The target is the bacterial glycine cleavage system H protein.

Target sequence: MAKELLVPDNLLYTREHEWVLLLQNGNARVGITDYAQHELGDIVHVEMPEVEKRLEKGDTAAEIESVKSVASVYAPVTGTVVACNESLDPADVNGNPYDKGWLFEMSCDTTDGLLNPTEYRGIIS

Starting antibody Fv, numbered sequentially along each chain: VH: QVQLQETGGGLVQPGGSMKISCVTSGFTLSKYNMSWVRQSPGKGLEWVAEIFHYLFPGTTYYAPSVKGRFTVSRDDSQNMVYLQMNNLRAEDTGIYYCAQFNKKKKAFDYWGQGTTVTVSS VL: DIVLTQTPLTLPVSPGQRATISCRASQSLLLLIINVLNWYQQKPGQPPKLLVHAASNLASGVPARFSGSGSGTDFTLTIHPVEPEDFATYYCQQSRDYPFTFGGGTKLEIK

Co-folded model of the target and the binder:
């Protein structure tokens, strides 16, 4: 049986396989999807953005090194980095991508261009 | 200036052993995956082996054609990569290149000039 | 193993013309958003030289007359206009999965 990859209904997504959780304060929490971690394999290192760095949508925000590759994590929105997951265990990006495996938080003026879960499922199918 | 130079090739009889080396300079060897790629007139280019950088100590991969016979290793303090080749066969004959694998590009970014291994009785 | 099939084996062209080299993979080379298909140039007596990575990204110092395109299983290297220094053998190569594999090569020859 093929492994079923999770796409939670409460998140927004990018074509570059990032997820976005809109927080009550209007900031965005960002990570990589279950699909992305599965394709990358075991993750051993994450290079975080600097807190207070301004990013444009599509800029490289973070980098992830896995067995297979070094992959960029792109800013899903334009804004300023407000926090990084300082307690991140890289293995949680694989095992718990939508919770413990979150990467950074940034300010968010607009979610224009982000995909809903149905649109994202269409990309990875 | 990235430089890779292979040494140690030559003539060896079938069933014999040979160790070839790659001297590196112009980059921090410990930060890069390194590969051996060989070339022969009959088989073209063939990836042979890869050894991972310092975050994956001891991690190696081999082409099926050489697994169990070849061992890739590195000495980062000496800027050296090695390929130990045992139980050599005629089909192992070729030019052996040392190549820096760029894991972000997933490509062989820099290559040495190669050293020739000839397996013949 | 992923098999790469290049066509043609030999491509005669005149300087100034367009050369088009094809590489077909036995399975998709897509890893997330990157098609992991590379192109190398090799001249006699020299090692291969990286021209294109990720299907379409030119390596540093490679002239703009080279371009790569394609996705999934079908990829193309185009040289336009062909210059005298471009007569060489061209290889595609995949790093999507181990073992990494090369195409059989395409020899670009003066017509």
């Amino acid at each position: 049986m093929a492994k079923e990859l999770l796409v939670p209904d409460n998140l927004l997504y990018t074509r570059e396989h990032e997820w976005v959780l809109l927080l009550q304060n209007g900031n965005a929490r960002v990570g990589i999807t279950d699909y992305a971690q599965h394709e990358l394999g075991d993750i051993v290192h994450v290079e975080m953005p600097e807190v207070e760095k301004r990013l444009e949508k599509g800029d490289t925000a973070a980098e992830i090194e896995s067995v297979k590759s070094v992959a960029s994590v792109y800013a899903p929105v334009t804004g300023t980095v407000v926090a990084c997951n300082e307690s991140l265990d890289p293995a949680d990006v694989n095992g718990n991508p939508y919770d413990k495996g979150w990467l950074f938080e940034m300010s968010c003026d607009t979610t224009d261009g982000l995909l809903n879960p149905t649109e994202y499922r269409g990309i990875i199918s | 200036q990235v430089q890779l130079q292979e040494t140690g090739g030559g003539l060896v009889q079938p069933g014999g052993s040979m160790k070839i080396s790659c001297v590196t300079s112009g980059f921090t060897l410990s930060k890069y995956n390194m590969s051996w790629v060989r070339q022969s007139p009959g088989k073209g280019l063939e990836w042979v082996a890869e050894i991972f950088h310092y975050l994956f100590p001891g991690t190696t991969y081999y082409a099926p054609s050489v697994k169990g016979r070849f061992t890739v290793s590195r000495d980062d303090s000496q800027n050296m990569v090695y390929l130990q080749m045992n139980n050599l066969r005629a089909e192992d004959t070729g030019i052996y290149y040392c190549a820096q694998f760029n894991k972000k590009k997933k490509a062989f970014d820099y290559w040495g000039q190669g050293t020739t291994v000839t397996v013949s009785s | 193993d992923i098999v790469l099939t290049q066509t043609p084996l030999t491509l005669p062209v005149s300087p100034g013309q367009r050369a088009t080299i094809s590489c077909r993979a036995s399975q998709s080379l897509l890893l997330l958003i990157i098609n992991v298909l590379n192109w190398y140039q090799q001249k006699p007596g020299q090692p291969p030289k990286l021209l294109v990575h990720a299907a379409s990204n030119l390596a540093s110092g490679v002239p703009a007359r080279f371009s790569g395109s394609g996705s999934g299983t079908d990829f193309t290297l185009t040289i336009h206009p062909v210059e005298p220094e471009d007569f060489a053998t061209y290889y595609c190569q995949q790093s999507r999965d181990y073992p990494f594999t090369f195409g059989g090569g395409t020899k670009l020859e003066i017509k």

All structures here are computed, so every effect on binding is a prediction rather than a measurement.

## Candidate 1

What happens if the starting design takes heavy K103H and light L32T?

Prediction: The pair is strongly deleterious in the model. Heavy K103 originally makes a salt bridge to target E65 and hydrogen bonds to the nearby backbone, while light L32 nestles against target H17, Y35, A36, E39 and L40. The variant cannot be placed reliably. Lost charge and lost hydrophobic packing are both plausible causes, and neither swap is kept.

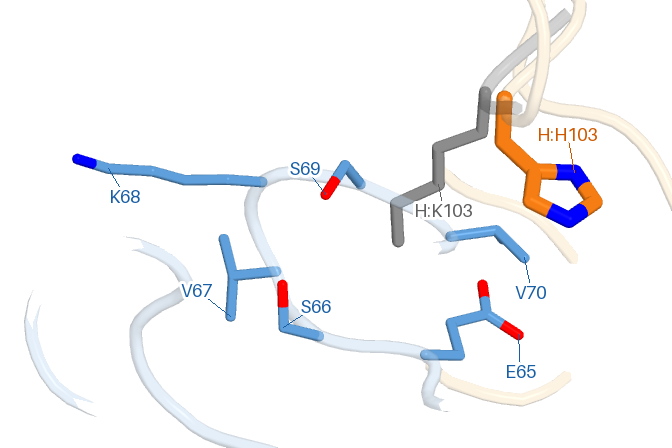
Heavy K103H is overlaid on the earlier pose near target E65 to V70, with the old side chain gray, the new one orange and the target blue. These views use one predicted model apiece and draw its polar contacts as dashes; the description keeps to bonds found in a majority of the models.

## Candidate 2

How does the starting design respond to light L31P with light R96Y?

Prediction: Modelled binding is much weaker. Both original residues meet target E39, light L31 by packing and light R96 through a salt bridge. No dependable pose emerges; proline may distort the loop, and tyrosine cannot supply the positive charge. Both swaps are dropped.

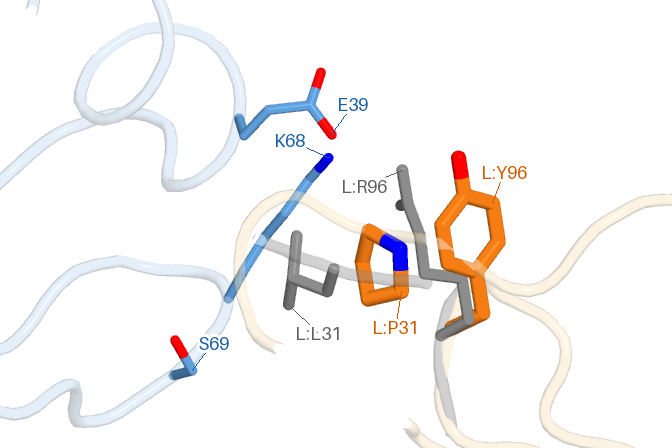
Light L31P and R96Y are overlaid on the earlier pose beside target E39, K68 and S69.

## Candidate 3

What about heavy F56L together with light R96Q?

Prediction: The modelled interface deteriorates. The heavy F56 ring spans target V44, E65, S66 and V67, whereas leucine reaches only V44. Light Q96 gives up the salt bridge to target E39 and merely grazes K68. Heavy K106 gains a hydrogen bond to the target V70 backbone, apparently too little compensation, so the starting design stays.

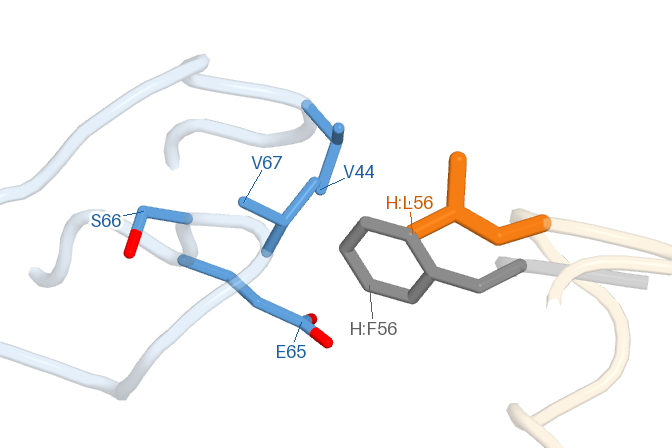
Heavy F56L appears with target V44, E65, S66 and V67.

## Candidate 4

What follows from the neighboring swaps heavy K103R and K104G?

Prediction: They are expected to destabilize the complex severely, and are discarded. These CDR-H3 lysines pair with target E65 and E63, respectively. Arginine retains a charge, but glycine removes one and may loosen the loop. With no trustworthy pose, that explanation remains tentative.

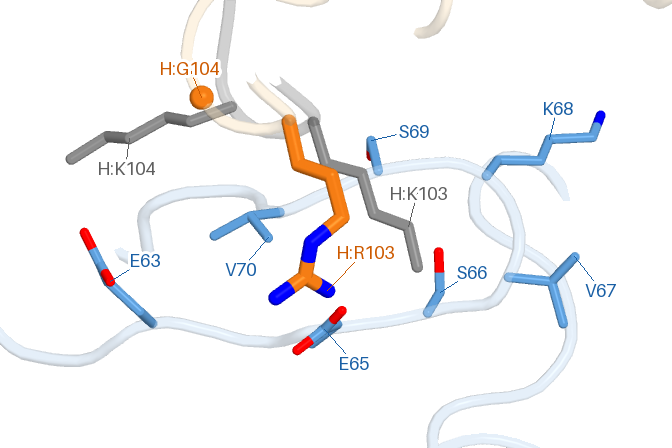
Heavy K103R and K104G are superimposed on the earlier pose near target E63 and E65 to V70.

## Candidate 5

What does heavy K103L do alone?

Prediction: Computed binding is far weaker. Leucine keeps the backbone hydrogen bond to target V70 but loses the E65 salt bridge, the bonds to the S66 and V67 backbone, and the lysine's packing. Heavy F56 also loses contact with target E65. This site appears to need a charged tip that donates hydrogen bonds, and lysine stays.

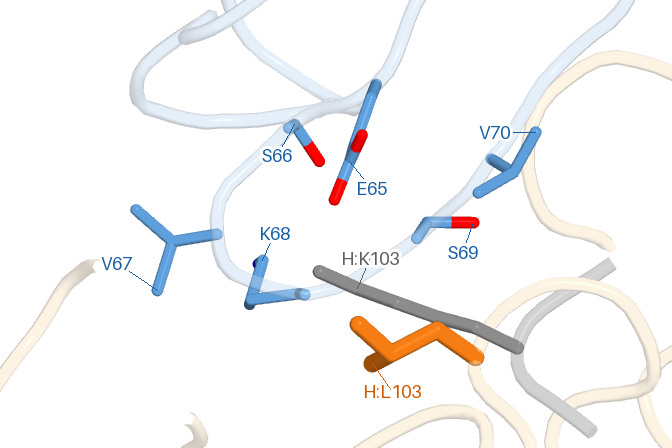
Heavy K103L is shown beside target E65 to V70.

## Candidate 6

How do light L31I and D97E fare?

Prediction: Together they are predicted to be highly deleterious. Light L31 rests against target E39, and light D97 only brushes target K68. Both swaps conserve chemical character, yet the variant has no reliable placement, and the contacts do not explain so large an effect. Neither is retained.

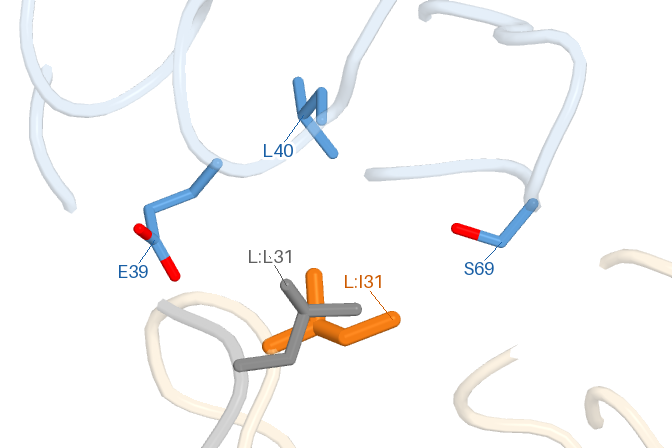
Light L31I appears near target E39, L40 and S69.

## Candidate 7

Where do heavy F52Y and K103W take the design?

Prediction: The modelled interface deteriorates sharply, and the pair is set aside. Heavy F52 originally lies against target V67, beside the segment that heavy K103 holds. The new contacts are uncertain. A bulky, uncharged tryptophan probably suits target E65 poorly, though the tyrosine may contribute too.

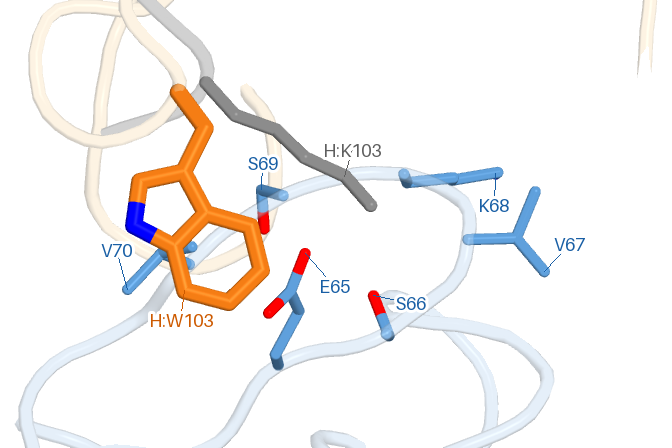
Heavy K103W is laid onto the earlier pose alongside target E65 to V70.

## Candidate 8

What if light L31P is combined with light L32F?

Prediction: Much weaker binding is expected, so both leucines stay. They fit against the target helix around E39, and the variant yields no convincing pose. Proline could reshape CDR-L1, or phenylalanine could crowd the helix; this pair cannot tell us which.

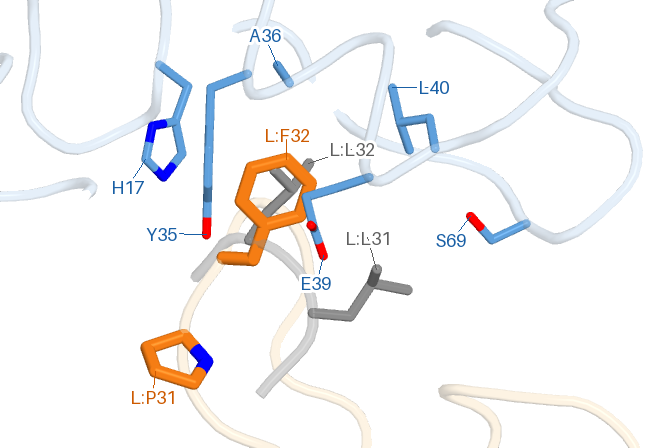
Light L31P and L32F are shown with target H17, Y35, A36, E39 and L40.

## Candidate 9

What comes of the tyrosine swaps heavy K103Y and light R96Y?

Prediction: They greatly destabilize the modelled complex. The original side chains form salt bridges with target E65 and E39, respectively, which neutral tyrosines cannot reproduce. Lost charge pairing is a likely cause, although the pose is unresolved. The starting design remains the best design so far.

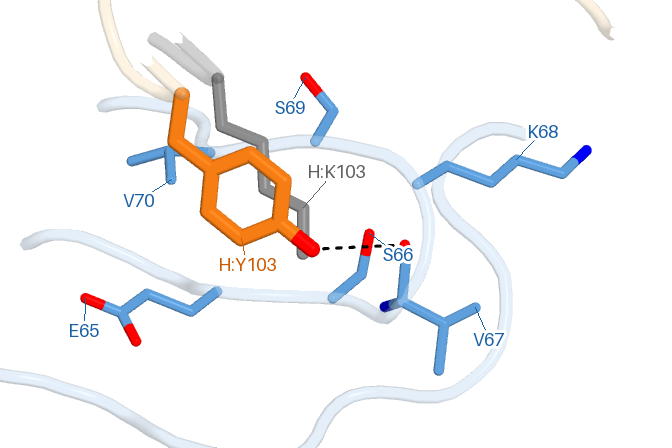
Heavy K103Y appears with target E65 to V70.

## Candidate 10

How does heavy F101M behave alongside heavy K103R?

Prediction: The combination is predicted to be about neutral and is not adopted. Arginine preserves the salt bridge to target E65 and the hydrogen bonds to the S66 and V67 backbone, though not the V70 contacts. Heavy position 101 makes no lasting target contact either way, and light I33 gains packing against target Y74. Since arginine is tolerated here, heavy K104G becomes the likelier culprit in candidate 4.

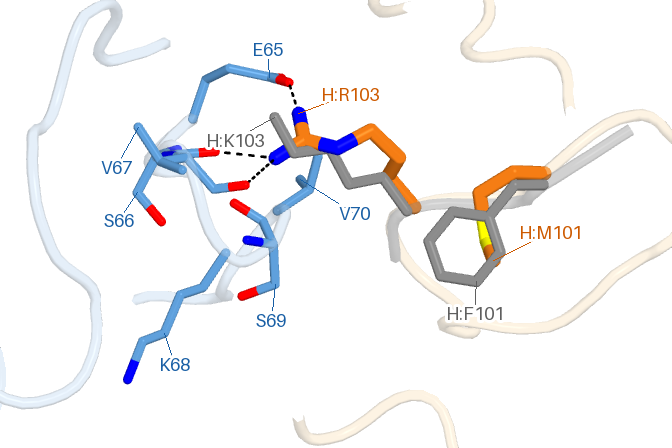
Heavy K103R and F101M are shown with target E65 to V70.

## Candidate 11

What would you expect from heavy N102E with light L31F?

Prediction: The modelled interface improves. Where light L31 packs only against target E39, phenylalanine also reaches L40, K68 and S69, linking the helix to a neighboring segment. Light R96 no longer sits near the like charge of target K68, while heavy K106 loses its packing against target S69.

Heavy position 102 has no persistent target contact before or after. The broader ring is therefore an appealing explanation, but its effect is not isolated. Both swaps enter the best design so far.

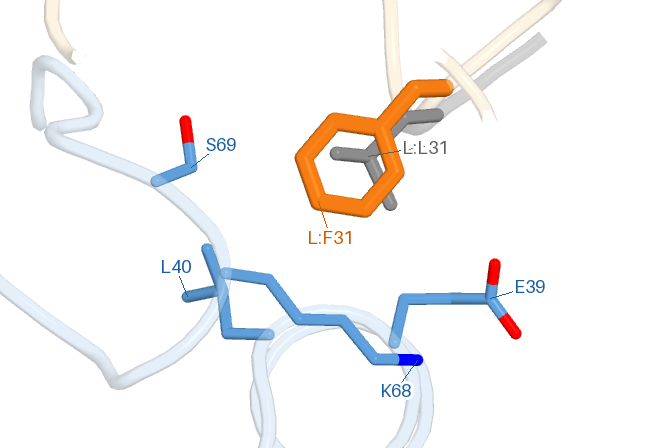
Light L31F is shown among target E39, L40, K68 and S69.

## Candidate 12

On this background, what does heavy L55I do?

Prediction: Computed binding is weaker. Leucine lightly touches target V44, H45 and E65, whereas isoleucine settles against V44 alone. Branching nearer the backbone may fit this strand surface less well, though the contacts give no firm explanation. Leucine stays.

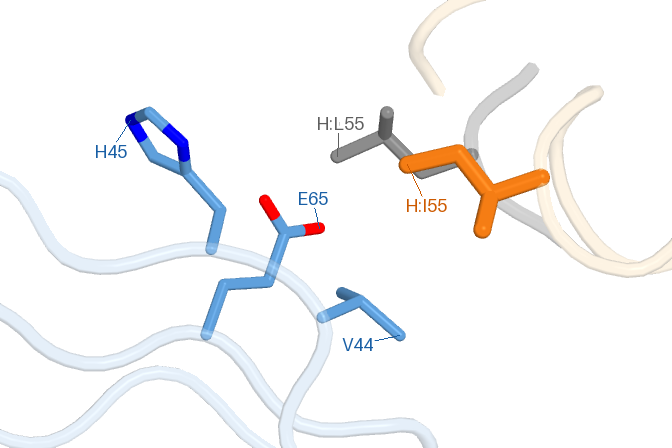
Heavy L55I appears beside target V44, H45 and E65.

## Candidate 13

And what is the effect of heavy F52L?

Prediction: The swap is predicted to be beneficial and is carried forward. Phenylalanine presses against target V67, while leucine only skims it, so added contact cannot explain the gain. Perhaps the smaller side chain lets the surrounding loops settle more comfortably.

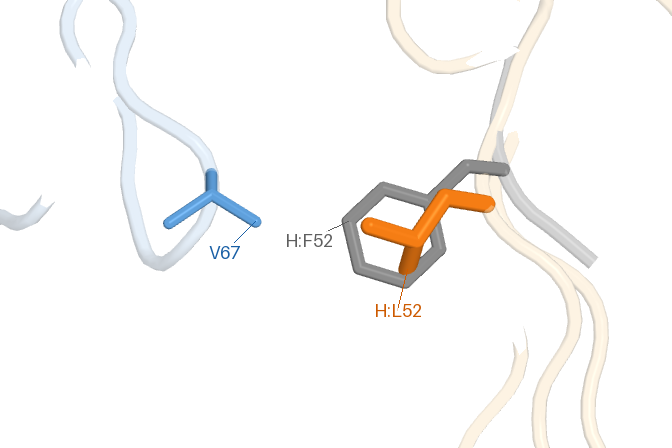
Heavy F52L is shown next to target V67.

## Candidate 14

What changes with heavy N33D and H53N?

Prediction: The pair stabilizes the modelled complex. Heavy N53 keeps the histidine's hydrogen bond to target E65, and heavy position 33 has no consistent target contact in either form. Heavy L55 and F56 gain packing against target E65, while light L32 loses touch with target Y35. CDR-H2 may sit more snugly, though neither swap can claim sole credit. Both join the best design so far.

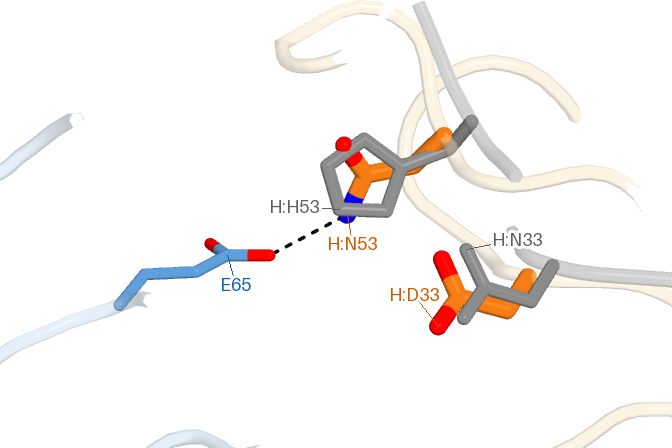
Heavy H53N and N33D appear with target E65.

## Candidate 15

How do light L32I and I33V play out?

Prediction: Expected binding is weaker, and neither swap is kept. Light I32 holds on to target H17, E39 and L40 but loses A36. The shorter light V33 retains target E16 but loses Y74. Both remain hydrophobic, which suggests that shape and reach matter on this patch.

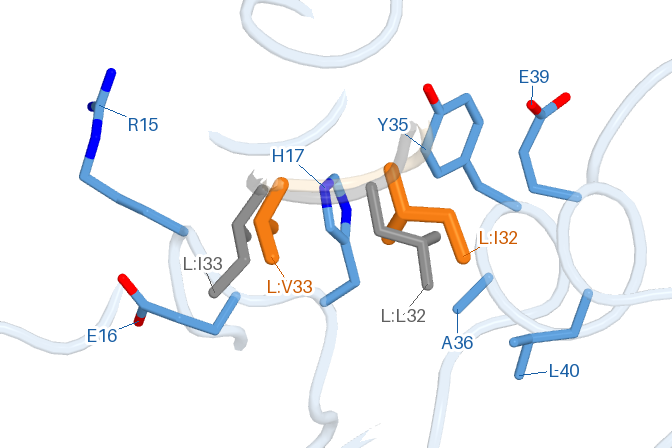
Light L32I and I33V are shown with target residues including E16, H17, A36, E39 and L40.

## Candidate 16

What results from heavy L52Q plus K106R?

Prediction: The pair is computed to be deleterious and is left out. Glutamine replaces a glancing contact with a hydrogen bond to the target V67 backbone, and arginine keeps the lysine's bond to the target K68 backbone. These contacts do not account for the decline; burying a polar amide or fitting a larger charged group may cost more than the new bond returns.

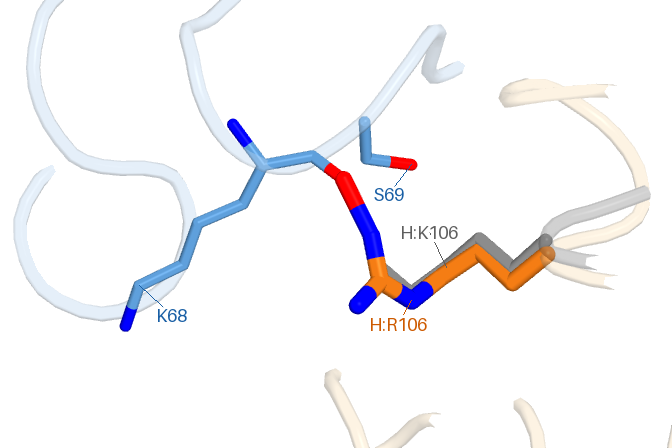
Heavy K106R appears beside target K68 and S69.

## What does this target want from a binder?

The best design overall is candidate 14, carrying heavy N33D, F52L, H53N and N102E with light L31F. Its interface is modelled with confidence, and its predicted binding is much stronger than at the start.

Final sequence: VH: QVQLQETGGGLVQPGGSMKISCVTSGFTLSKYDMSWVRQSPGKGLEWVAEILNYLFPGTTYYAPSVKGRFTVSRDDSQNMVYLQMNNLRAEDTGIYYCAQFEKKKKAFDYWGQGTTVTVSS VL: DIVLTQTPLTLPVSPGQRATISCRASQSLLFLIINVLNWYQQKPGQPPKLLVHAASNLASGVPARFSGSGSGTDFTLTIHPVEPEDFATYYCQQSRDYPFTFGGGTKLEIK

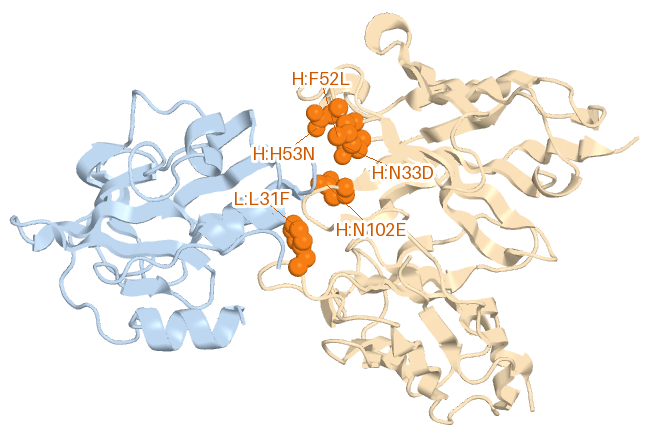
The whole final complex shows the target in pale blue and the binder in pale orange, with side chains that differ from the start as orange spheres.

The predictions favor positive side chains facing the target's glutamates: heavy K103 at E65, heavy K104 at E63 and light R96 at E39. The evidence is clearest at heavy 103, where lysine also bonds to the target backbone and arginine is tolerated in one pairing. Heavy N53 and K106 add hydrogen bonds to target E65 and the K68 backbone, respectively.

Around these polar contacts, the models favor aromatic rings at heavy 56, across target V44 and E65 to V67, and at light 31, between target E39 and K68. They prefer leucine at heavy 52, heavy 55 and light 32, and isoleucine at light 33. Heavy D33 and E102 accompany predicted gains, but their own contributions are unknown.

The predictions argue against removing the paired positive charges, trimming heavy F56 or light I33, and putting proline at light 31, although most of that evidence comes from combined swaps. They also caution against treating leucine and isoleucine as interchangeable, or assuming that an extra hydrogen bond makes a better design.